# Fitting a minibinder to a glycosyltransferase surface

The surface covered by the binder was a β-strand flanked by helices, with a loop running from one end. It belonged to a glycosyltransferase family 2 protein from Bacteroidales.

Target sequence: MTNNTTSSPHLSTKKVAIVILNWNGAKLMEEFLPSVIAYSPAERAEVVVADNGSTDNSIALLQEKFPSVRIIRLDKNYGFAEGYNQALKQLDNEYTVLLNSDVEVTPGWLDAPLAALEADTHTAPAQP

Starting binder sequence: LMKKKSGEPAWMIILFKGKLVFVEEFGGKTEIEVFDISEEKFLELMKLSDNPLEVILNYLKNQ

The predicted pose of the binder on its target:
């Protein structure tokens, strides 16, 4: 039994996981995911949607319109906080970004927050 | 950095090795703060409120 090809291709090596928790939010994702995908550098970040047991067309929408998005399918609606907790248990990225599903982002949206994190040891006086 | 269509405050959280960056954007102003809180503890406290800033401030008051 030799493992020479199959176990590594499915593991993420991206430094950043951008995690969006979704529950019956197909309409929101259709409106807001495009900017998140467009302005998150694919060489360093992956966009992940954690689906909290949706009953709308969320999964089909993701598969058809947003094939670059990684889907974590939870087996039921865990609510907001536990939904994120369940999703984060399946991720091992260096940085994990929790982002609302109704947020539009701009180019370079992660630069300042990541720089503040790297500079800080205890408390960040991050106001410029 | 980010905005909501509704004009309400937009926020994001970045988690890294026992640190949390809270970013809030409202009215064209961006606030970025870094806290020492584990991912696990933050998510536990989020069950108390759907407002991350209130969760973080409450946690800090109890330190």

All structures and effects on binding described here came from computational prediction, and none was measured in a laboratory.

The binder's first strand paired with target Thr96 and Leu98, and its N-terminal loop followed target Asp102 through Thr106. Its sheet covered the target helix bearing Pro113 and Leu117, while its own helix lay against the one running from Phe80 to Leu88. The binder had 63 residues, so higher numbers always denote the target, and lower ones denote the binder unless marked otherwise. Each mutant was built from, and compared with, the best design so far, called the baseline.

## The N-terminal loop and the paired strand

The first mutant combined Leu1 to Phe, Lys4 to His and Glu39 to Tyr. Leu1 had rested on target Trp109 and Pro113, Lys4 had formed a salt bridge with Asp102, and Glu39 had touched Leu88. With these mutations, the modelled complex seemed more loosely bound. Phe1 exchanged Trp109 for Ala112, Tyr39 stayed on Leu88, and His4 hydrogen-bonded to Asp102. Losing the salt bridge there, and another between Lys47 and target Glu82, may have contributed.

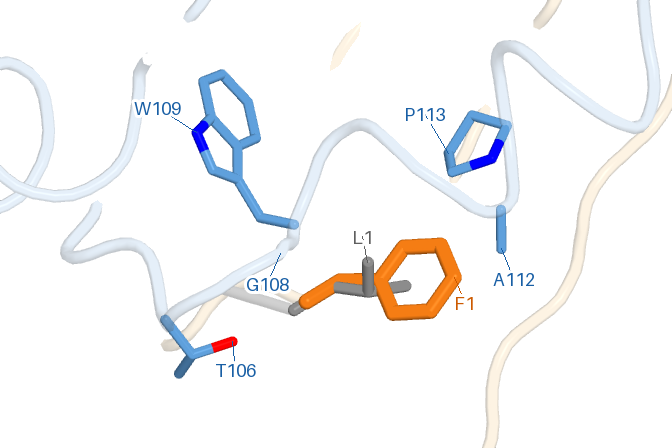
Binder Leu1 to Phe is shown near target Thr106, Trp109, Ala112 and Pro113, with the old side chain gray, the new one orange and the target residues blue. These views use one predicted model apiece and draw its polar contacts as dashes; some don't hold up in repeat predictions, and the text doesn't count them.

Next came Ile14 to Glu, Lys19 to Gln and Asp36 to Gly. Ile14 had sat among target Tyr95, Val97, Pro113 and Leu114, Lys19 had paired with Asp120, and Asp36 had made no lasting contact. The complex was predicted to form far less readily. No reliable binding arrangement emerged, plausibly because burying a carboxylate among nonpolar groups is costly.

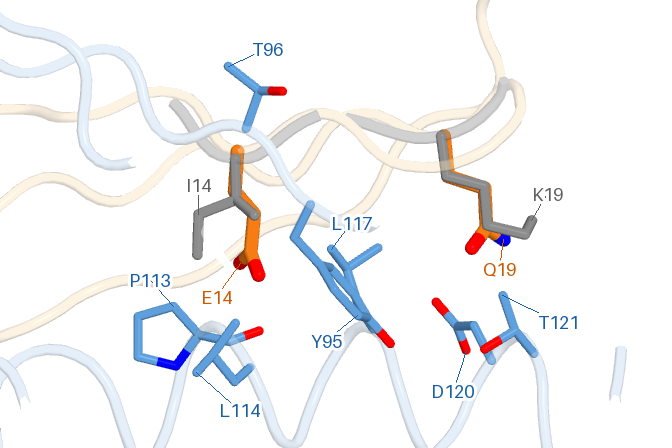
Ile14 to Glu and Lys19 to Gln are shown with target Tyr95, Pro113, Leu114, Leu117 and Asp120.

Leu1 to Met and Leu15 to Ala altered two residues whose backbones had hydrogen-bonded to the target, at Thr106 and Thr96 respectively. This mutant's affinity was estimated to be higher than the baseline's, and both mutations were carried forward. The backbone bonds survived, although Met1 gave up the packing on Trp109 and Pro113. Met12 now reached Pro113 and Phe16 reached Thr121, but these shifts did not clearly explain the gain.

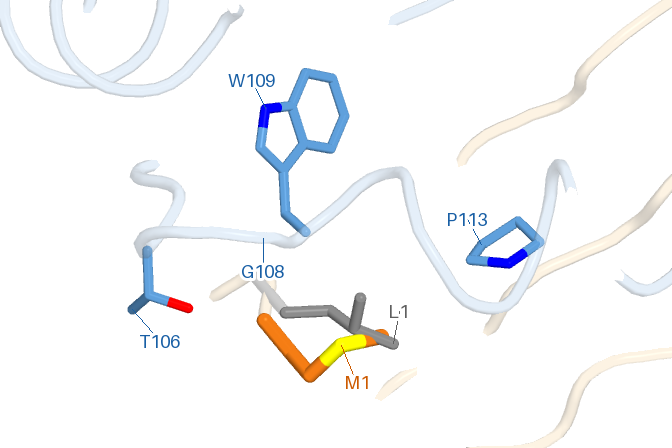
Leu1 to Met is shown beside target Thr106, Trp109 and Pro113.

## The end of the paired strand

Another mutant carried Phe16 to Arg, Phe35 to Val and Glu39 to Gln. The Phe16 ring had contacted target Glu94, Tyr95, Leu117 and Thr121, Glu39 had touched Leu88, and Phe35 had no steady partner. Predicted affinity decreased sharply. Arg16 formed a salt bridge with Glu94 and Gln39 remained on Leu88, while Lys19 lost packing on Asp120 and Thr121, and Val34 left Leu117. The sheet may have settled less closely against the target.

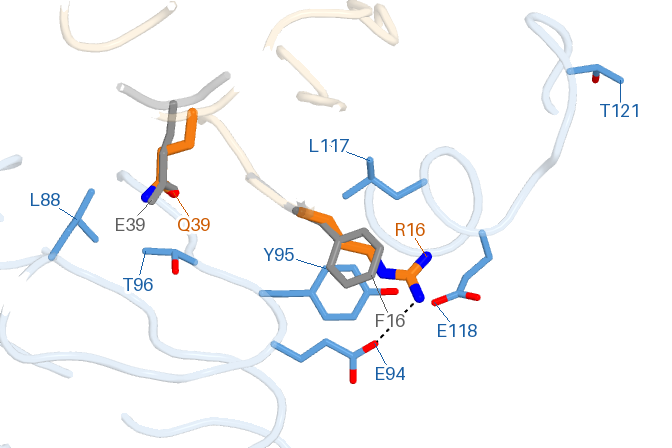
Phe16 to Arg and Glu39 to Gln are shown with target Leu88, Glu94, Tyr95 and Leu117.

Phe16 to Ile removed the same ring, this time alongside Met2 to Ile and Met46 to Phe. Met2 had lain on target Val103, and Met46 had only grazed Ala81. Together, the changes greatly decreased the binder's computed affinity. Ile2 added Trp109 and Phe46 met Phe80 and Ala81, whereas Ile16 lost Glu94 and Thr121. The added nonpolar contacts apparently failed to offset a poorer fit, whose source remained uncertain.

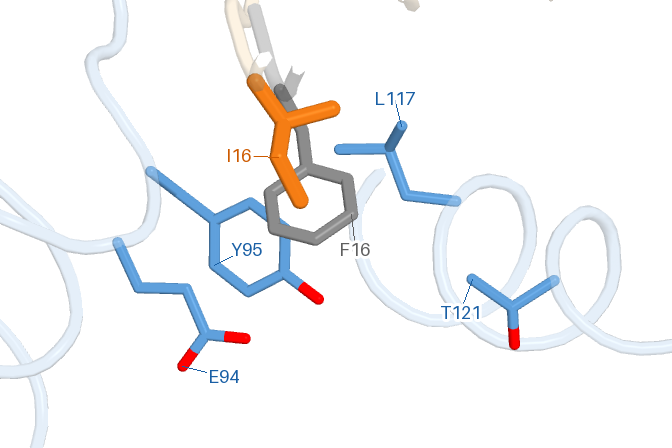
Phe16 to Ile is shown with target Glu94, Tyr95, Leu117 and Thr121.

Ala15 to Lys was then paired with Phe16 to Tyr. Ala15 had held target Thr96 through its backbone alone, next to the ring lying on Glu94 and Tyr95. Set against the baseline, the mutant's predicted affinity came out behind. Lys15 kept the backbone bond, and Tyr16 retained the ring's contacts while adding a hydrogen bond to Glu94. However, Ile14 and Val21 both lost Pro113, suggesting a cost in neighbouring packing.

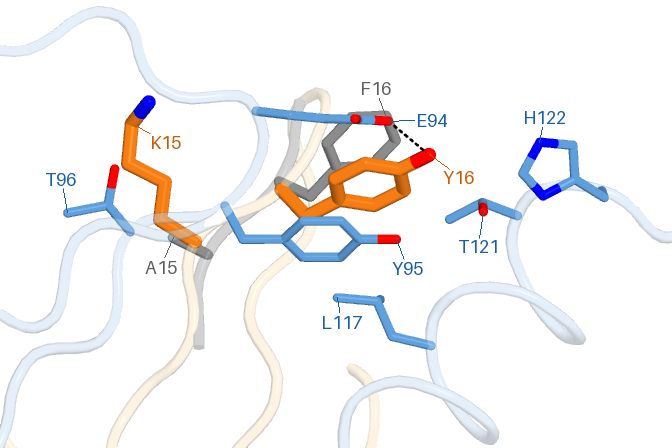
Phe16 to Tyr and Ala15 to Lys are shown near target Glu94, Tyr95, Thr96 and Leu117.

The following mutant joined Phe16 to Arg and Glu39 to Gln with Val21 to Ala. Val21 had pressed on target Pro113 and Leu117, sharing the latter with Phe16, and Glu39 had touched Leu88. The modelled complex seemed more tightly bound, and this mutant became the baseline. Arg16 paired with Glu94, Gln39 reached Leu98 as well as Leu88, and Ala21 touched only Leu117.

The earlier Arg16 and Gln39 mutant had differed only at positions 21 and 35. The reversal therefore traced to shrinking Val21, retaining Phe35, or both. A small residue at 21 may have let the sheet sit more comfortably on the target helix.

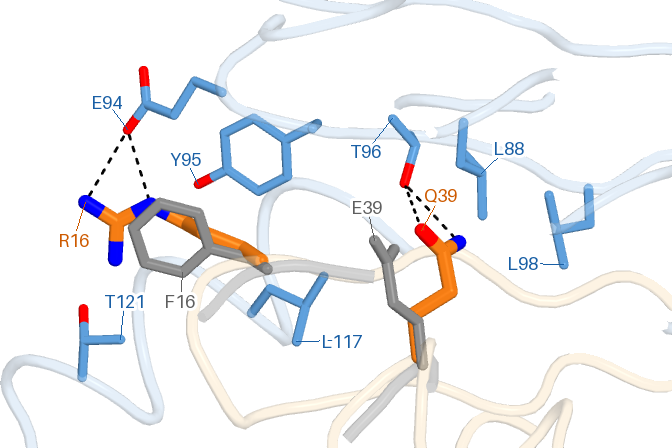
Phe16 to Arg and Glu39 to Gln are shown with target Leu88, Glu94, Tyr95 and Leu98.

## The outer strands and the binder helix

Lys5 to Gly, Leu20 to Lys and Val34 to Ile were introduced together. Lys5 had formed a salt bridge with target Glu31 and leaned on target Phe32. Leu20 had brushed Leu117, and Val34 had contacted Ala116, Leu117 and Asp120. The complex was expected to form much less readily, and the binder could not be placed with confidence. Removal of a charge pair, a more flexible loop and crowding at position 34 were all possible causes.

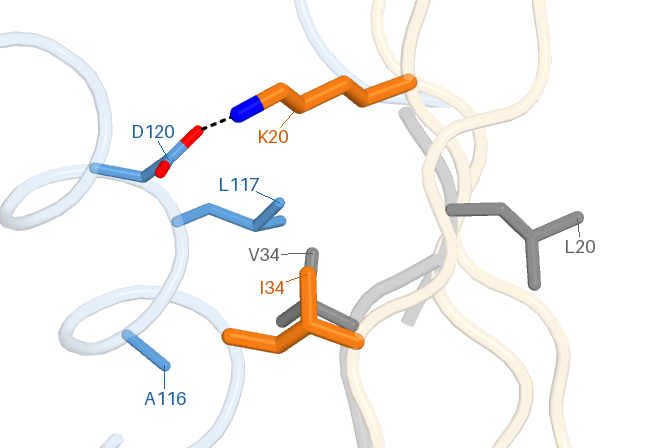
Val34 to Ile and Leu20 to Lys are shown with target Ala116, Leu117 and Asp120.

The next mutations were Trp11 to Ile, Leu20 to Met and Met46 to Glu. Trp11 had skimmed target Phe80 and Asn100, Leu20 had grazed Leu117, and Met46 had rested on Phe80. Affinity was estimated to be far lower than the baseline's. Ile11 made no lasting contact, Met20 remained marginal, and Glu46 lay against Phe80. That aromatic ring probably suited a charged neighbour poorly, although Lys19 also lost its salt bridge to Asp120.

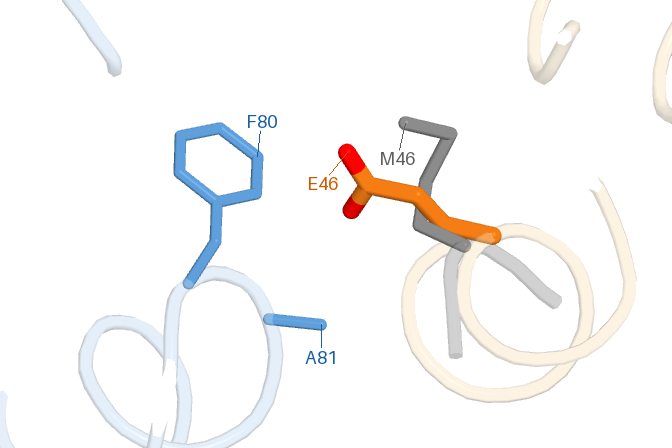
Met46 to Glu is shown beside target Phe80 and Ala81.

Leu20 to Asn, Val23 to Leu and Leu43 to Thr spanned both sheet and helix. Leu20 had lain at the fringe of target Leu117, Val23 had touched Pro113, and Leu43 had nestled among Ala81, Tyr84, Asn85 and Leu98. Computed affinity fell steeply, and no dependable model of the complex resulted. A short, polar threonine may have filled the leucine's site poorly, but its effect was not isolated.

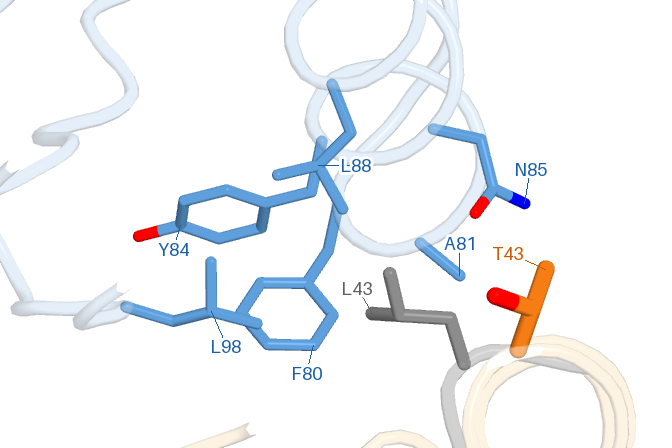
Leu43 to Thr is shown near target Ala81, Tyr84, Asn85 and Leu98, with the mutant superimposed on the earlier design's pose.

Glu33 to Ile, Phe35 to Val and Leu48 to Glu replaced residues that had no steady contact with the target. These changes increased the binder's predicted affinity, and all three entered the baseline. The new side chains also stayed off the target, but Trp11 gained packing on Phe80, Ile14 on Pro113 and Lys19 on Leu117. The benefit may have come through the binder's own fold, since β-branched isoleucine and valine favor strands and glutamate suits an exposed helix. Val35 was tolerated here, which made Ala21 the likelier source of the earlier reversal.

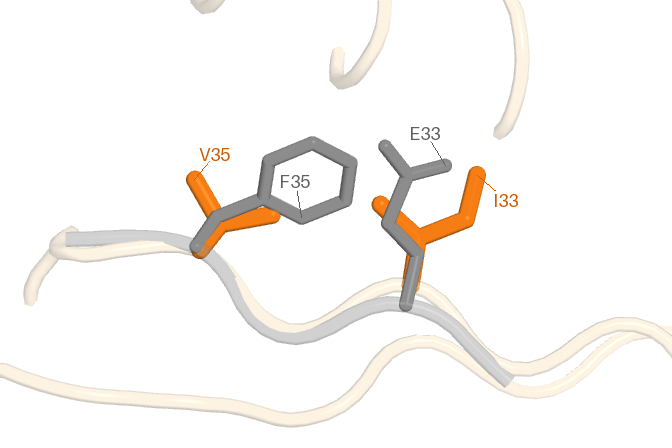
Glu33 to Ile and Phe35 to Val are shown, with no target residue near enough to be drawn.

## The contacts on either side of the target strand

A further mutant carried Ala21 to Val, Gln39 to Asp and Leu43 to Lys. Ala21 had touched target Leu117, Gln39 had met Leu88 and hydrogen-bonded to Thr96, and Leu43 had occupied the site by Tyr84 and Leu98. Its modelled affinity came out far behind the baseline's. Val21 regained Pro113, but Asp39 lost contact, Lys43 only brushed Asn85, and Met46 and Lys47 left the target. Charges facing a largely nonpolar patch may have displaced the binder helix.

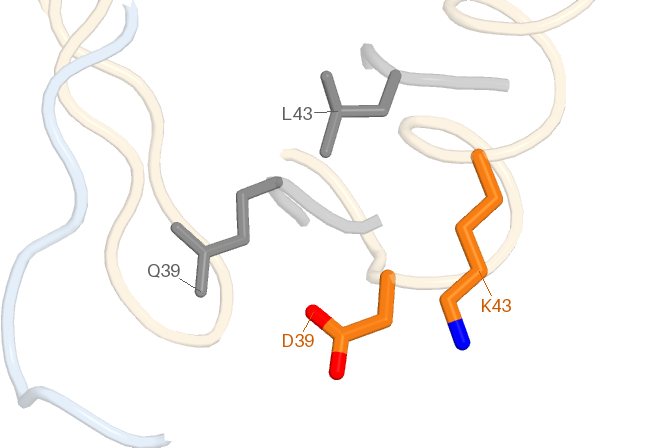
Leu43 to Lys and Gln39 to Asp are shown with the old binder superimposed on the new pose and no target residue within drawing distance.

Met2 to Ile was then combined with Arg16 to Val. In this baseline, Met2 had contacted target Val103 and Trp109, and Arg16 had both touched and hydrogen-bonded to Tyr95. The predicted complex seemed about as tightly bound, so the baseline was retained. Ile2 kept both partners, and Val16 stayed on Tyr95 without the hydrogen bond. Arginine's polar interactions therefore appeared dispensable in this setting.

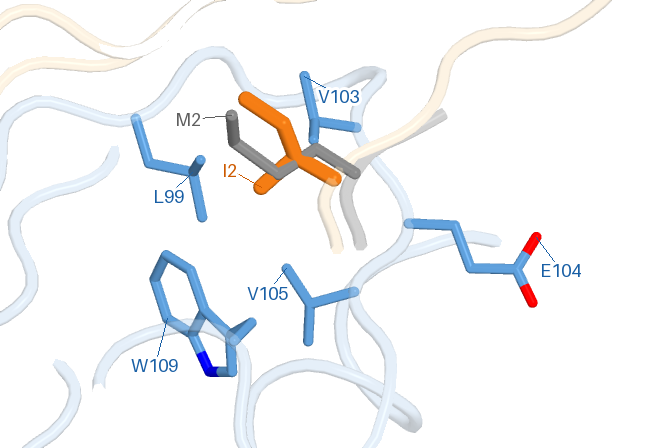
Met2 to Ile is shown with target Val103, Val105 and Trp109.

Ile14 to Leu, Glu40 to Ile and Leu43 to His followed. Ile14 had contacted target Tyr95, Val97, Pro113, Leu114 and Leu117, Glu40 had grazed Asn85, and Leu43 had spanned the gap between Ala81 and Leu98. With these replacements, the complex was predicted to form less readily. Leu14 lost Val97, His43 lost Ala81, and Ile40 had no stable partner. Both nonpolar sites remained occupied, but perhaps by less complementary shapes.

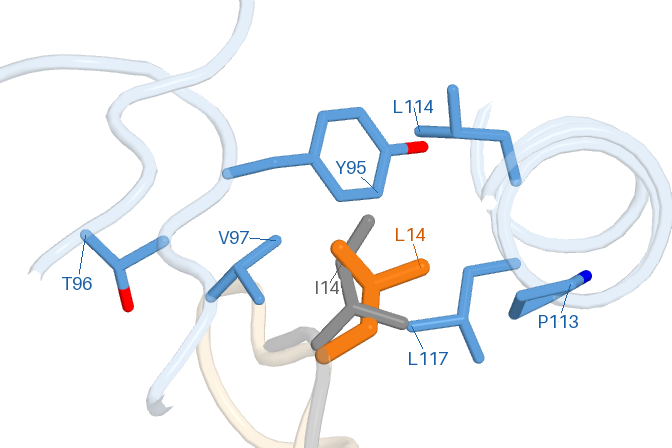
Ile14 to Leu is shown among target Tyr95, Val97, Pro113, Leu114 and Leu117.

Ala21 to Arg and Ile32 to Val changed residues facing the same target helix, where Ala21 had touched Leu117 and Ile32 had covered Ala112 and Pro113. The mutant's affinity was estimated to be much lower than the baseline's. Arg21 still met Leu117, but Val32 lost steady contact, and Ile14, Lys19 and Val34 each lost packing on that helix. Extra bulk at one position and shorter reach at the other may have tilted the sheet away.

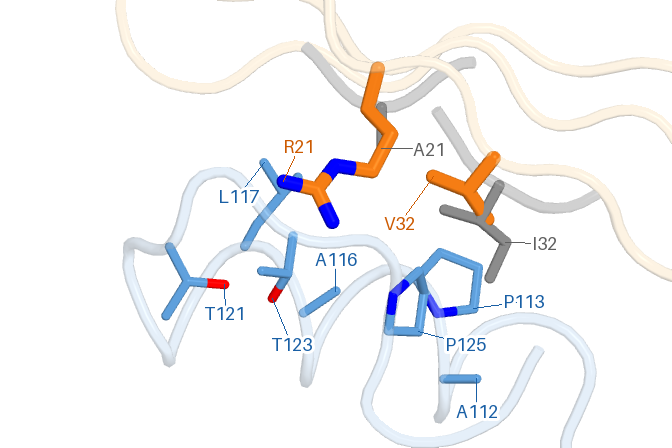
Ala21 to Arg and Ile32 to Val are shown with target Ala112, Pro113, Ala116 and Leu117.

Another combination was Met1 to Leu, Ala21 to Ile and Leu43 to Phe. Met1 had held target Thr106, Ala21 had touched Leu117, and Leu43 had contacted Ala81, Tyr84, Asn85 and Leu98. The changes greatly decreased computed affinity. Leu1 recovered Trp109 and Pro113, Ile21 added Ala116, and Phe43 traded Ala81 and Asn85 for Leu88. Meanwhile Ile14 lost Leu117 and Ile32 lost Ala112, suggesting that the larger side chains had disturbed their neighbours' fit.

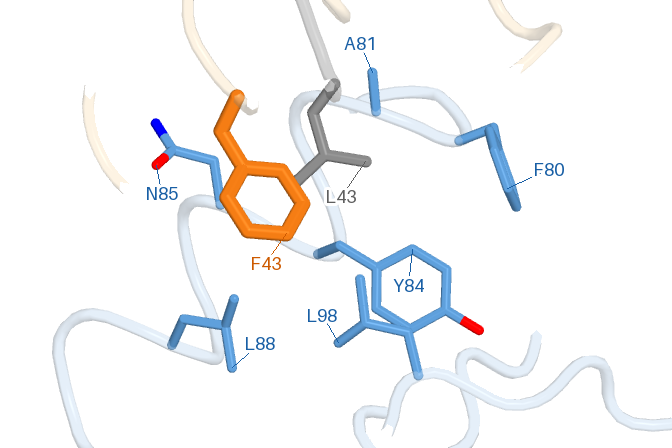
Leu43 to Phe is shown with target Ala81, Tyr84, Asn85, Leu88 and Leu98.

## The whole interface

The best design carried Leu1 to Met, Leu15 to Ala, Phe16 to Arg, Val21 to Ala, Glu33 to Ile, Phe35 to Val, Glu39 to Gln and Leu48 to Glu. It was predicted to bind far better than the starting design, and its interface was modelled with confidence.

Final binder sequence: MMKKKSGEPAWMIIARKGKLAFVEEFGGKTEIIVVDISQEKFLELMKESDNPLEVILNYLKNQ

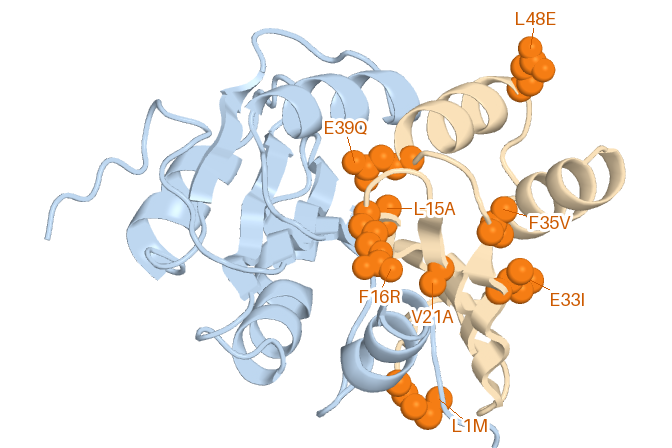
The final complex is shown with the target pale blue, the binder pale orange and the side chains that differ from the start as orange spheres.

The predictions favored a binder anchored by backbone hydrogen bonds, from positions 13 and 15 to target Leu98 and Thr96, and from positions 1 and 3 to Thr106 and Glu104. Lys4 and Lys5 added salt bridges to target Asp102 and Glu31. Against the Pro113 helix, the preferred arrangement was isoleucine at 14 and 32, valine at 23 and 34, and a small alanine at 21. On the other side it was leucine at 43, neutral glutamine at 39, and nonpolar Trp11 and Met46 against target Phe80. Position 16 accepted arginine or valine, and position 2 methionine or isoleucine.

Because mutations came in groups, these individual preferences remained inferences. The predictions disfavored mutants with a charge at 14, 43 or 46, any tested replacement of Leu43, or a larger residue in place of Ala21. Overall, they favored closely fitting nonpolar side chains on both sides of the paired strand over added bulk.